The target is a STAS/SEC14 domain-containing protein from Acidobacteriota.

Target sequence: MPFAFTDLGSHYLLVLSGVFTDRDLRELALTVKAAEEAAPVTLNRIVDGTQIESFKIGFPILSILTERRRAFPVKNPIKTALLVRGKVAFGLARMFQLLNTAPGVQVRIVDSREEALAWFEGGAPNRMDNSAFPG

Starting minibinder sequence: DDDEDDEDSEERLRRLNRIFRRMLDKLARLEDKFEKMEAKNGKKIPKEKVDEIIDSFIQYYFPYYFPLRRRQ

Folding the sequences together gives this model.
């Protein structure tokens, strides 16, 4: 099973595993899209990639997904935390972060689920932002 | 936008995919190199240094997404 999606109420949790391919990323994106469309408010999410054994992901799928996010803006600002292990995974996460330029989308690479949760909580107080992208 | 029609976009994506695959191969080799260096020296390379080196790698292969001269 390449990923598991869980709606925890406060955020979505995606746990990725095994050999993670272009097709798996496409299916993950469709699953997230369905969850986003099923609710009036889109939730922050943790993408936990620490169980991935290897990646077989090309640039085109990354480009398509981030382009679609730009074309179809989010309902509300969202935070996506990427939790990864290894240098190849970090490079992929960095590329995804850099490609994700859509308004209202923030992508951060984190070292733990706890760091992600702290980030989700820390972003609530300020309404003056303009959906800027953190590094 | 219509400034980049589908044919130009496809060719650009194929080129970027070739560069992307090369970058991933280099990152895998870099990972092996760091593991060997850490084992030989008996000491882990600081995570912040590793992240900076990986960022420089990405910036070299994909300068369009990074300014050539990185500013804080």
């Amino acid at each position: 099973m390449p990923f598991a999606f869980t709606d925890l109420g406060s955020h979505y949790l995606l746990v990725l595993s095994g050999v993670f391919t272009d097709r798996d990323l496409r299916e993950l994106a469709l699953t997230v899209k369905a969850a986003e469309e099923a609710a009036p408010v889109t939730l922050n999410r943790i993408v936990d990639g620490t169980q991935i054994e290897s990646f077989k992901i090309g640039f085109p799928i990354l480009s398509i997904l981030t382009e679609r996010r730009r074309a179809f803006p989010v309902k509300n600002p969202i935070k996506t935390a990427l939790l990864v292990r290894g240098k190849v995974a970090f490079g992929l996460a960095r590329m995804f972060q850099l490609l994700n330029t859509a308004p209202g989308v923030q992508v951060r690479i984190v070292d733990s689920r706890e760091e992600a949760l702290a980030w989700f909580e820390g972003g609530a107080p300020n309404r003056m932002d303009n959906s800027a992208f953190p590094g | 936008d219509d400034d980049e029609d589908d044919e130009d976009s496809e060719e650009r994506l194929r080129r970027l995919n070739r560069i992307f695959r090369r970058m991933l191969d280099k990152l895998a080799r870099l990972e092996d190199k760091f593991e060997k260096m850490e084992a030989k020296n008996g000491k882990k390379i600081p995570k912040e240094k590793v992240d900076e080196i990986i960022d420089s790698f990405i910036q070299y292969y994909f300068p369009y997404y990074f300014p050539l001269r990185r500013r804080q």

All structures and binding outcomes described here are computed predictions, not measurements.

Design 1 makes the swap Leu13Phe in the starting binder, which serves as the current lead. Leu13, in helix 1, rests against target Phe59. Predicted affinity decreases. The new ring lies on target Pro60 and Ser63 instead, and binder Met23 picks up target Met95. The bulkier side chain may fit poorly beside Phe59, so the swap is dropped.

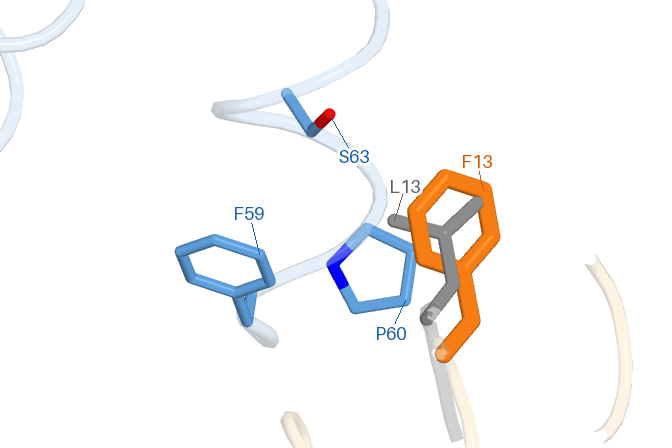
Leu13Phe beside target Phe59, Pro60 and Ser63, with the old side chain gray, the new one orange and target residues blue. In every panel, a dashed line is a polar contact in that particular model; some don't hold up in repeat predictions, and the text doesn't count them.

Design 2 carries Leu16Ala + Leu24Asn in helix 1, where Leu16 contacts target Phe59 and Leu24 contacts target Leu92. The modelled interaction gets weaker. Ala16 still reaches Phe59, but Asn24 only grazes target Ile57, Val88 and Leu92. Both swaps remove nonpolar surface from a hydrophobic patch, and either could account for the loss.

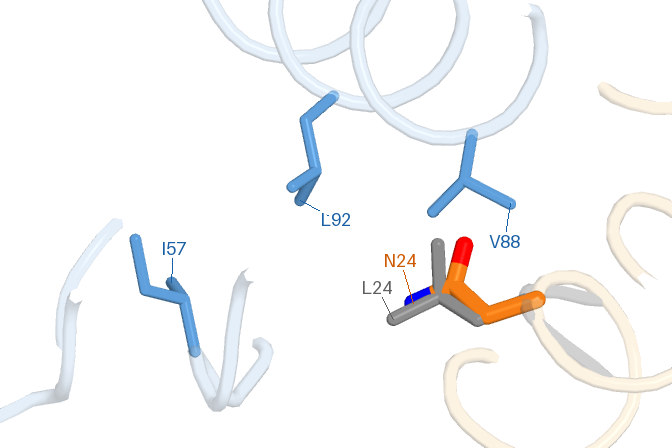
Leu24Asn with target Ile57, Val88 and Leu92.

Design 3 combines Leu16Met + Phe20Ile + Asp51Tyr + Ile58Thr. Leu16 touches target Phe59, and Phe20 sits among target Gly58, Phe59, Leu62 and Leu92. In helix 2, Asp51 meets target Phe90 and Ile58 meets target Arg94. These swaps are expected to reduce affinity sharply. No reliable binding mode emerges, so the new contacts are unknown. Losing the well-surrounded Phe20 ring is a plausible cause, though it is not tested alone.

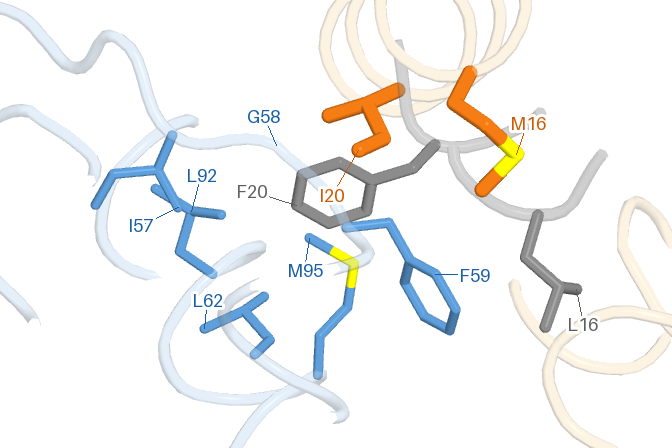
Phe20Ile and Leu16Met near target Phe59, Leu62, Leu92 and Met95.

Design 4 introduces Asp5Pro + Met23Tyr at helix 1 positions that make no consistent contact with the target. Predicted affinity increases, and this becomes the current lead. Tyr23 lies against target Gly91 and Met95 and hydrogen-bonds to the Gly91 backbone, while Pro5 stays out of the interface. Binder Leu27, Glu31 and Ile58 also gain contacts with target Gly91, Gly86 and Leu98, respectively. Glycine leaves room for a ring to approach the main chain, making Tyr23 the likelier contributor, although the swaps are not separated.

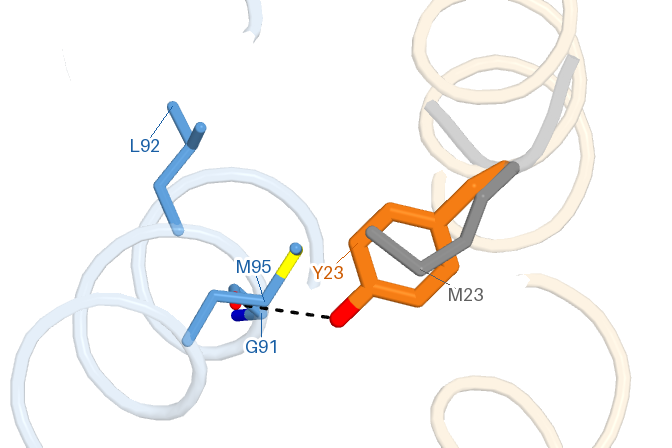
Met23Tyr with target Gly91, Leu92 and Met95.

Design 5 applies Leu13Met + Lys47Asn + Ile58Arg + Phe66Met. In the current lead, Leu13 has no persistent contact and Lys47 forms a salt bridge with target Asp111. Ile58 touches target Arg94, Met95 and Leu98, and Phe66, in the loop after helix 2, covers target Met95, Leu98 and Leu99. The modelled interaction gets much weaker. The binder shifts: Met13 reaches target Phe59 and Pro60, and Asn47 hydrogen-bonds to target Lys87, but Arg58 keeps only Leu98 and Met66 disengages. Binder Asp51 and Ile54 also leave target Phe90. The new contacts apparently cannot replace the lost salt bridge and nonpolar packing.

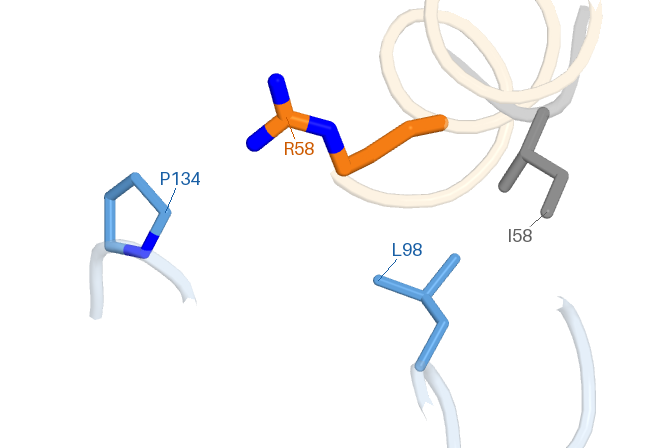
Ile58Arg near target Leu98 and Pro134, with the earlier binder superposed on the new pose.

Design 6 contains Leu16Ile + Phe20Lys + Asp55Asn + Phe62Tyr. Leu16 and Phe20 share target Phe59, with Phe20 also reaching target Gly58, Leu62, Leu92 and Met95. Asp55 pairs with target Arg94, and loop residue Phe62 touches Met95. Predicted affinity decreases steeply, and the binder cannot be placed with confidence. Burying a lysine in the hydrophobic site of Phe20 would be costly, and neutralizing Asp55 may add to the penalty.

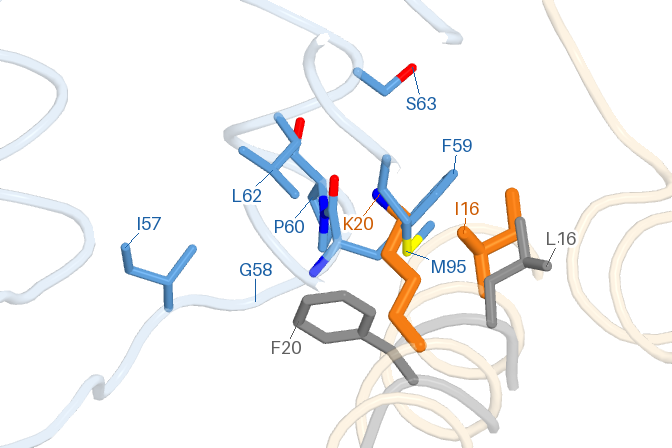
Phe20Lys and Leu16Ile, overlaid on the earlier pose, near target Phe59, Leu62 and Met95.

Design 7 tests Leu27Asp + Lys47Ser + Asp51Phe + Phe62Trp. Leu27 lies on target Val88 and Gly91, Lys47 pairs with target Asp111, Asp51 contacts target Phe90, and Phe62 contacts target Met95. The set is expected to reduce affinity greatly. The predicted arrangement is too uncertain to assign contacts. A carboxylate facing nonpolar Val88 and the removal of the charge that pairs with Asp111 are both reasonable suspects.

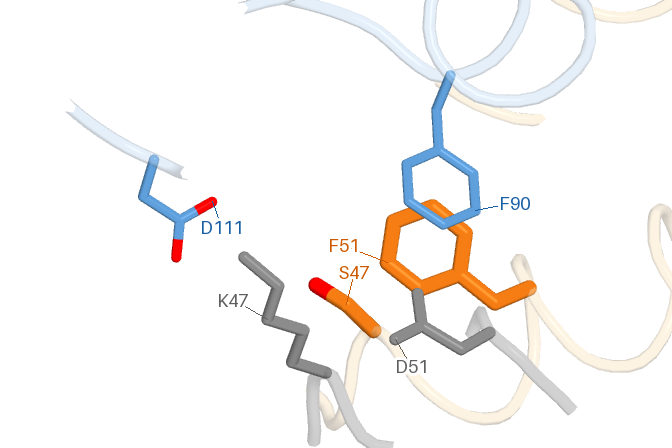
Asp51Phe and Lys47Ser, overlaid on the earlier pose, with target Phe90 and Asp111.

Design 8 makes the single swap Asp51Lys, reversing the charge of a helix 2 residue that touches target Phe90. The modelled interaction gets stronger, and the design becomes the current lead. Lys51 keeps Phe90 and extends to target Met128. Elsewhere, binder Phe20 gains target Ile57 and binder Ile54 loses target Lys87. The long, flexible hydrocarbon stem of lysine probably supplies enough packing to outweigh its proximity to the like charge of target Arg94.

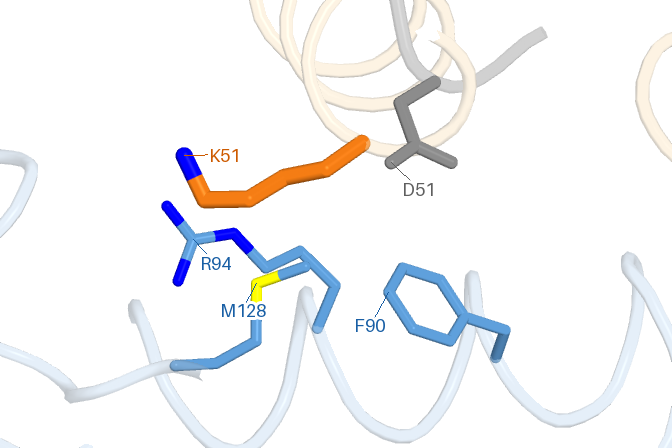
Asp51Lys with target Phe90, Arg94 and Met128.

Design 9 brings together Leu16Arg + Ala28Val + Ile58Tyr + Tyr65Leu. Leu16 and loop residue Tyr65 contact target Phe59, Ala28 brushes target Val88, and Ile58 meets target Arg94, Met95 and Leu98. Predicted affinity decreases markedly. Each replacement keeps those partners, and Leu65 adds Met95, so the contacts explain little. Binder Glu31 does lose its hold on target Gly86 and the Lys87 backbone. A charge beside Phe59 or extra bulk at position 58 may be unfavorable.

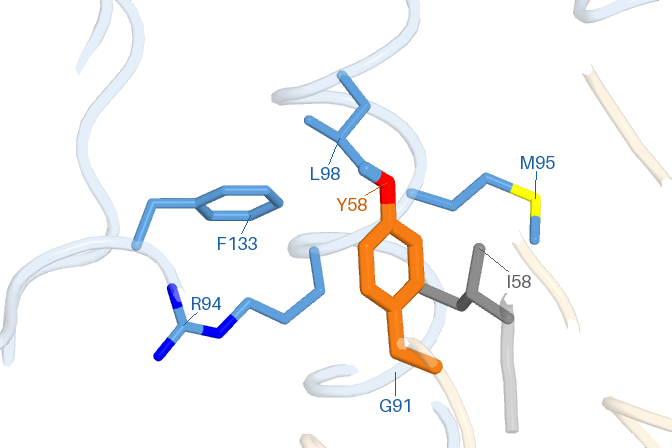
Ile58Tyr with target Arg94, Met95, Leu98 and Phe133.

Design 10 carries Gln72Lys at the binder's C-terminus, where glutamine only skims target Gly135. Predicted affinity is essentially unchanged, and the swap is not kept. Lys72 finds no lasting partner, suggesting that this position contributes little.

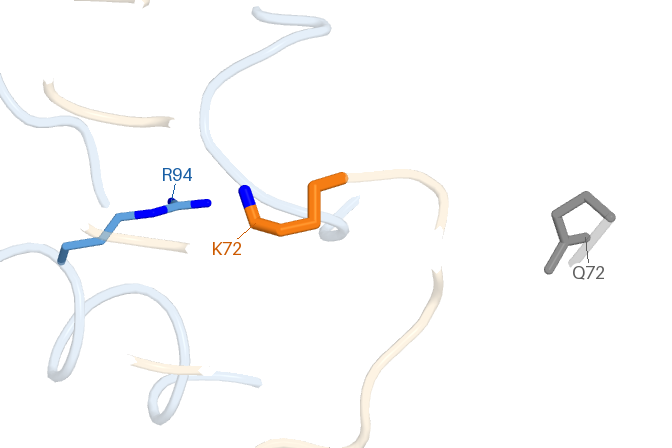
Gln72Lys and target Arg94, with the earlier binder superposed on the new pose.

Design 11 introduces Ile54Phe in helix 2, where isoleucine sits against target Phe90 and Gly91. This swap is expected to reduce affinity substantially. Phe54 retains both neighbors and adds target Lys87, while binder Val50 gains Phe90 and binder Tyr65 gains target Leu99. However, binder Phe20 loses target Ile57 and binder Lys51 loses target Met128. The ring may be too large for a site so close to the target helix, disturbing the fit around it.

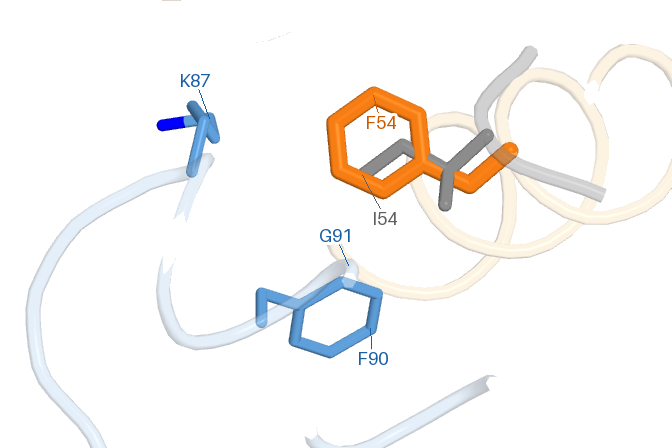
Ile54Phe with target Lys87, Phe90 and Gly91.

Design 12 combines Tyr23Phe + Lys47Val + Lys51Asp + Asp55Tyr. Tyr23 hydrogen-bonds to the target Gly91 backbone, and Lys51 lies along target Phe90 and Met128. Lys47 and Asp55 form salt bridges with target Asp111 and Arg94, respectively. The modelled interaction gets weaker. Phe23 lacks the hydroxyl and keeps only target Met95, Val47 disengages, and Tyr55 rests on target Leu98. Binder Asn17 also loses its hydrogen bond to the target Phe59 backbone. Asp51 now pairs with Arg94, but this seems insufficient to offset the lost polar anchors.

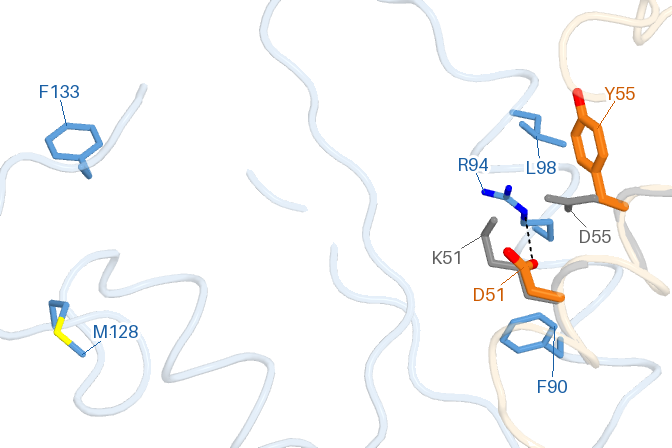
Lys51Asp and Asp55Tyr with target Phe90, Arg94, Leu98 and Met128.

Design 13 applies Phe34Leu + Asn41Lys + Ile45Val + Ile58Leu. Phe34, in helix 1, makes glancing contact with target Lys87, while Asn41 and Ile45 have no regular target partner. Ile58 touches target Arg94, Met95 and Leu98. The combination is expected to enhance affinity and becomes the current lead. Leu34 settles against Lys87, Leu58 contacts only Met95, and binder Val50 gains target Phe90. Lys41 and Val45 remain unengaged. Better packing around Lys87 and Phe90 may help, as may leucine's preference for helices, but no swap can be credited individually.

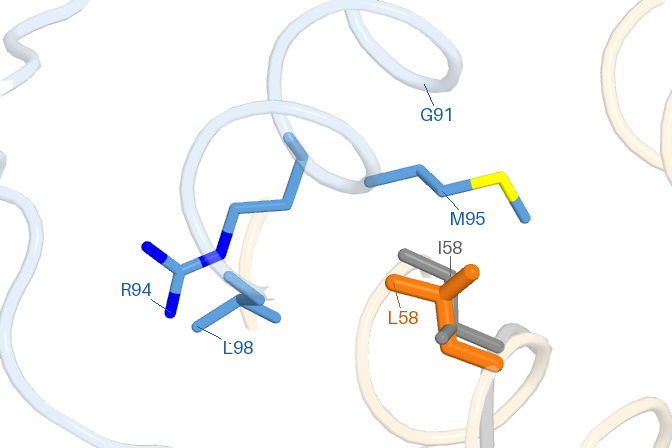
Ile58Leu with target Gly91, Arg94, Met95 and Leu98.

Design 14 makes the swap Val50Leu at a helix 2 position touching target Lys87 and Phe90. The modelled interaction stays about as strong, and the current lead stands. Leu50 keeps both partners. Binder Glu38 gains a salt bridge with Lys87 while binder Lys51 loses Phe90, and these changes may roughly cancel.

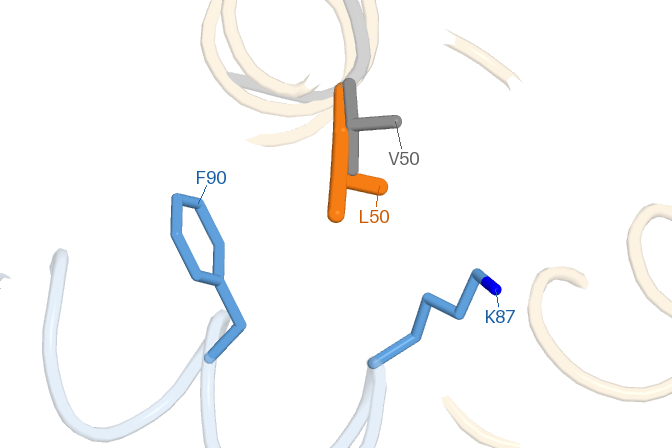
Val50Leu with target Lys87 and Phe90.

Design 15 pairs Lys47Tyr + Tyr61Glu in helix 2. Lys47 forms the salt bridge with target Asp111, whereas Tyr61 has no stable target contact. Predicted affinity decreases. Tyr47 lies against target Phe90, Arg127 and Met128, binder Lys51 loses Phe90, and Glu61 gains no partner. Aromatic packing appears a poor substitute for the charge pair, although Glu61 could also affect the binder's own fold.

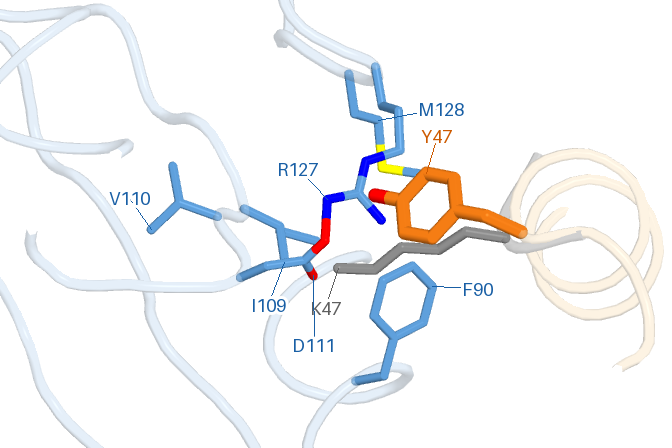
Lys47Tyr with target Phe90, Asp111, Arg127 and Met128.

Design 16 tests Phe62Leu in the loop after helix 2, where the ring spans target Phe59 and Met95. The swap is expected to reduce affinity. Leu62 holds Phe59 but no longer reaches Met95, and binder Lys47 fits less closely against target Asp111. Leucine is probably too short to bridge the two hydrophobic residues.

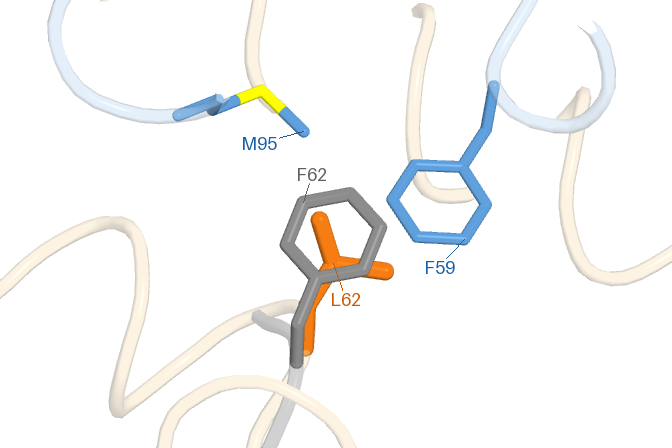
Phe62Leu with target Phe59 and Met95.

Design 17 carries Leu13Gln + Asp55Lys. Leu13 touches target Pro60, and Asp55 forms the salt bridge with target Arg94. The modelled interaction gets far weaker. Gln13 stays on Pro60, Lys55 lies against target Leu98, and binder Leu58 picks up Arg94. Replacing an attractive charge with a repulsive one is the likelier cause, though the more polar Gln13 may contribute.

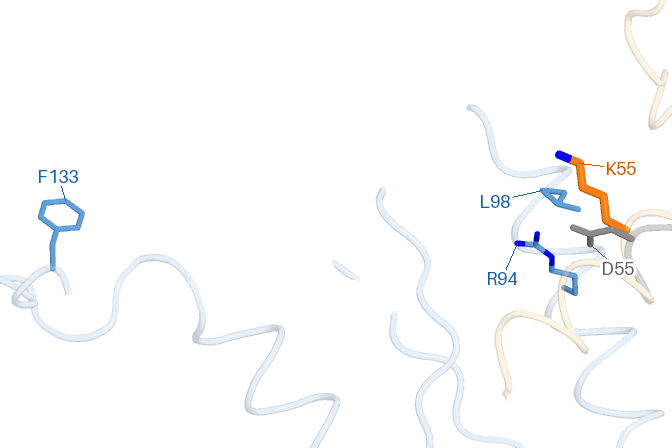
Asp55Lys with target Arg94, Leu98 and Phe133.

The best binder overall is design 13, which accumulates Asp5Pro + Met23Tyr + Phe34Leu + Asn41Lys + Ile45Val + Asp51Lys + Ile58Leu. Its interface is modelled with confidence, and its predicted affinity is far higher than that of the starting binder.

Final sequence: DDDEPDEDSEERLRRLNRIFRRYLDKLARLEDKLEKMEAKKGKKVPKEKVKEIIDSFLQYYFPYYFPLRRRQ

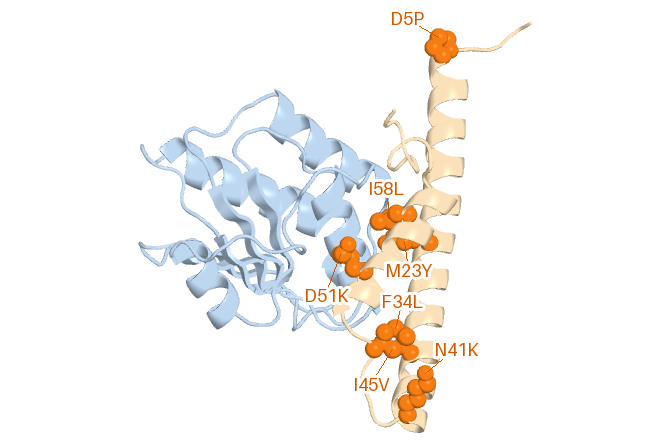
The final complex, with the target pale blue, the binder pale orange and side chains that differ from the start as orange spheres.

The predictions favor a binder that covers the hydrophobic surface around target Phe59, Leu92 and Met95. Binder Phe20 sits at its center, flanked by leucines at 13, 16, 24 and 27, while Phe62, Tyr65 and Phe66 extend the cover from the loop. Around target Lys87, Phe90 and Met95, they favor medium-sized aliphatic side chains at binder positions 34, 50, 54 and 58, with valine and leucine about equal at 50. Lysine is preferred to aspartate at 51, where it reaches target Met128.

The favored polar anchors are hydrogen bonds from binder Asn17, Tyr23 and Glu31 to the backbone of target Phe59, Gly91 and Lys87, respectively, and salt bridges from binder Lys47 to target Asp111 and binder Asp55 to target Arg94. Every design that replaces Phe20, Lys47 or Asp55 has lower predicted affinity, although each also carries other swaps.

Single swaps argue most directly against phenylalanine at binder positions 13 and 54 and against shrinking Phe62 to leucine. Combined swaps suggest, less certainly, that the predictions also disfavor charged or polar side chains at 16, 20, 24, 27 and 58, and larger aromatics at 62.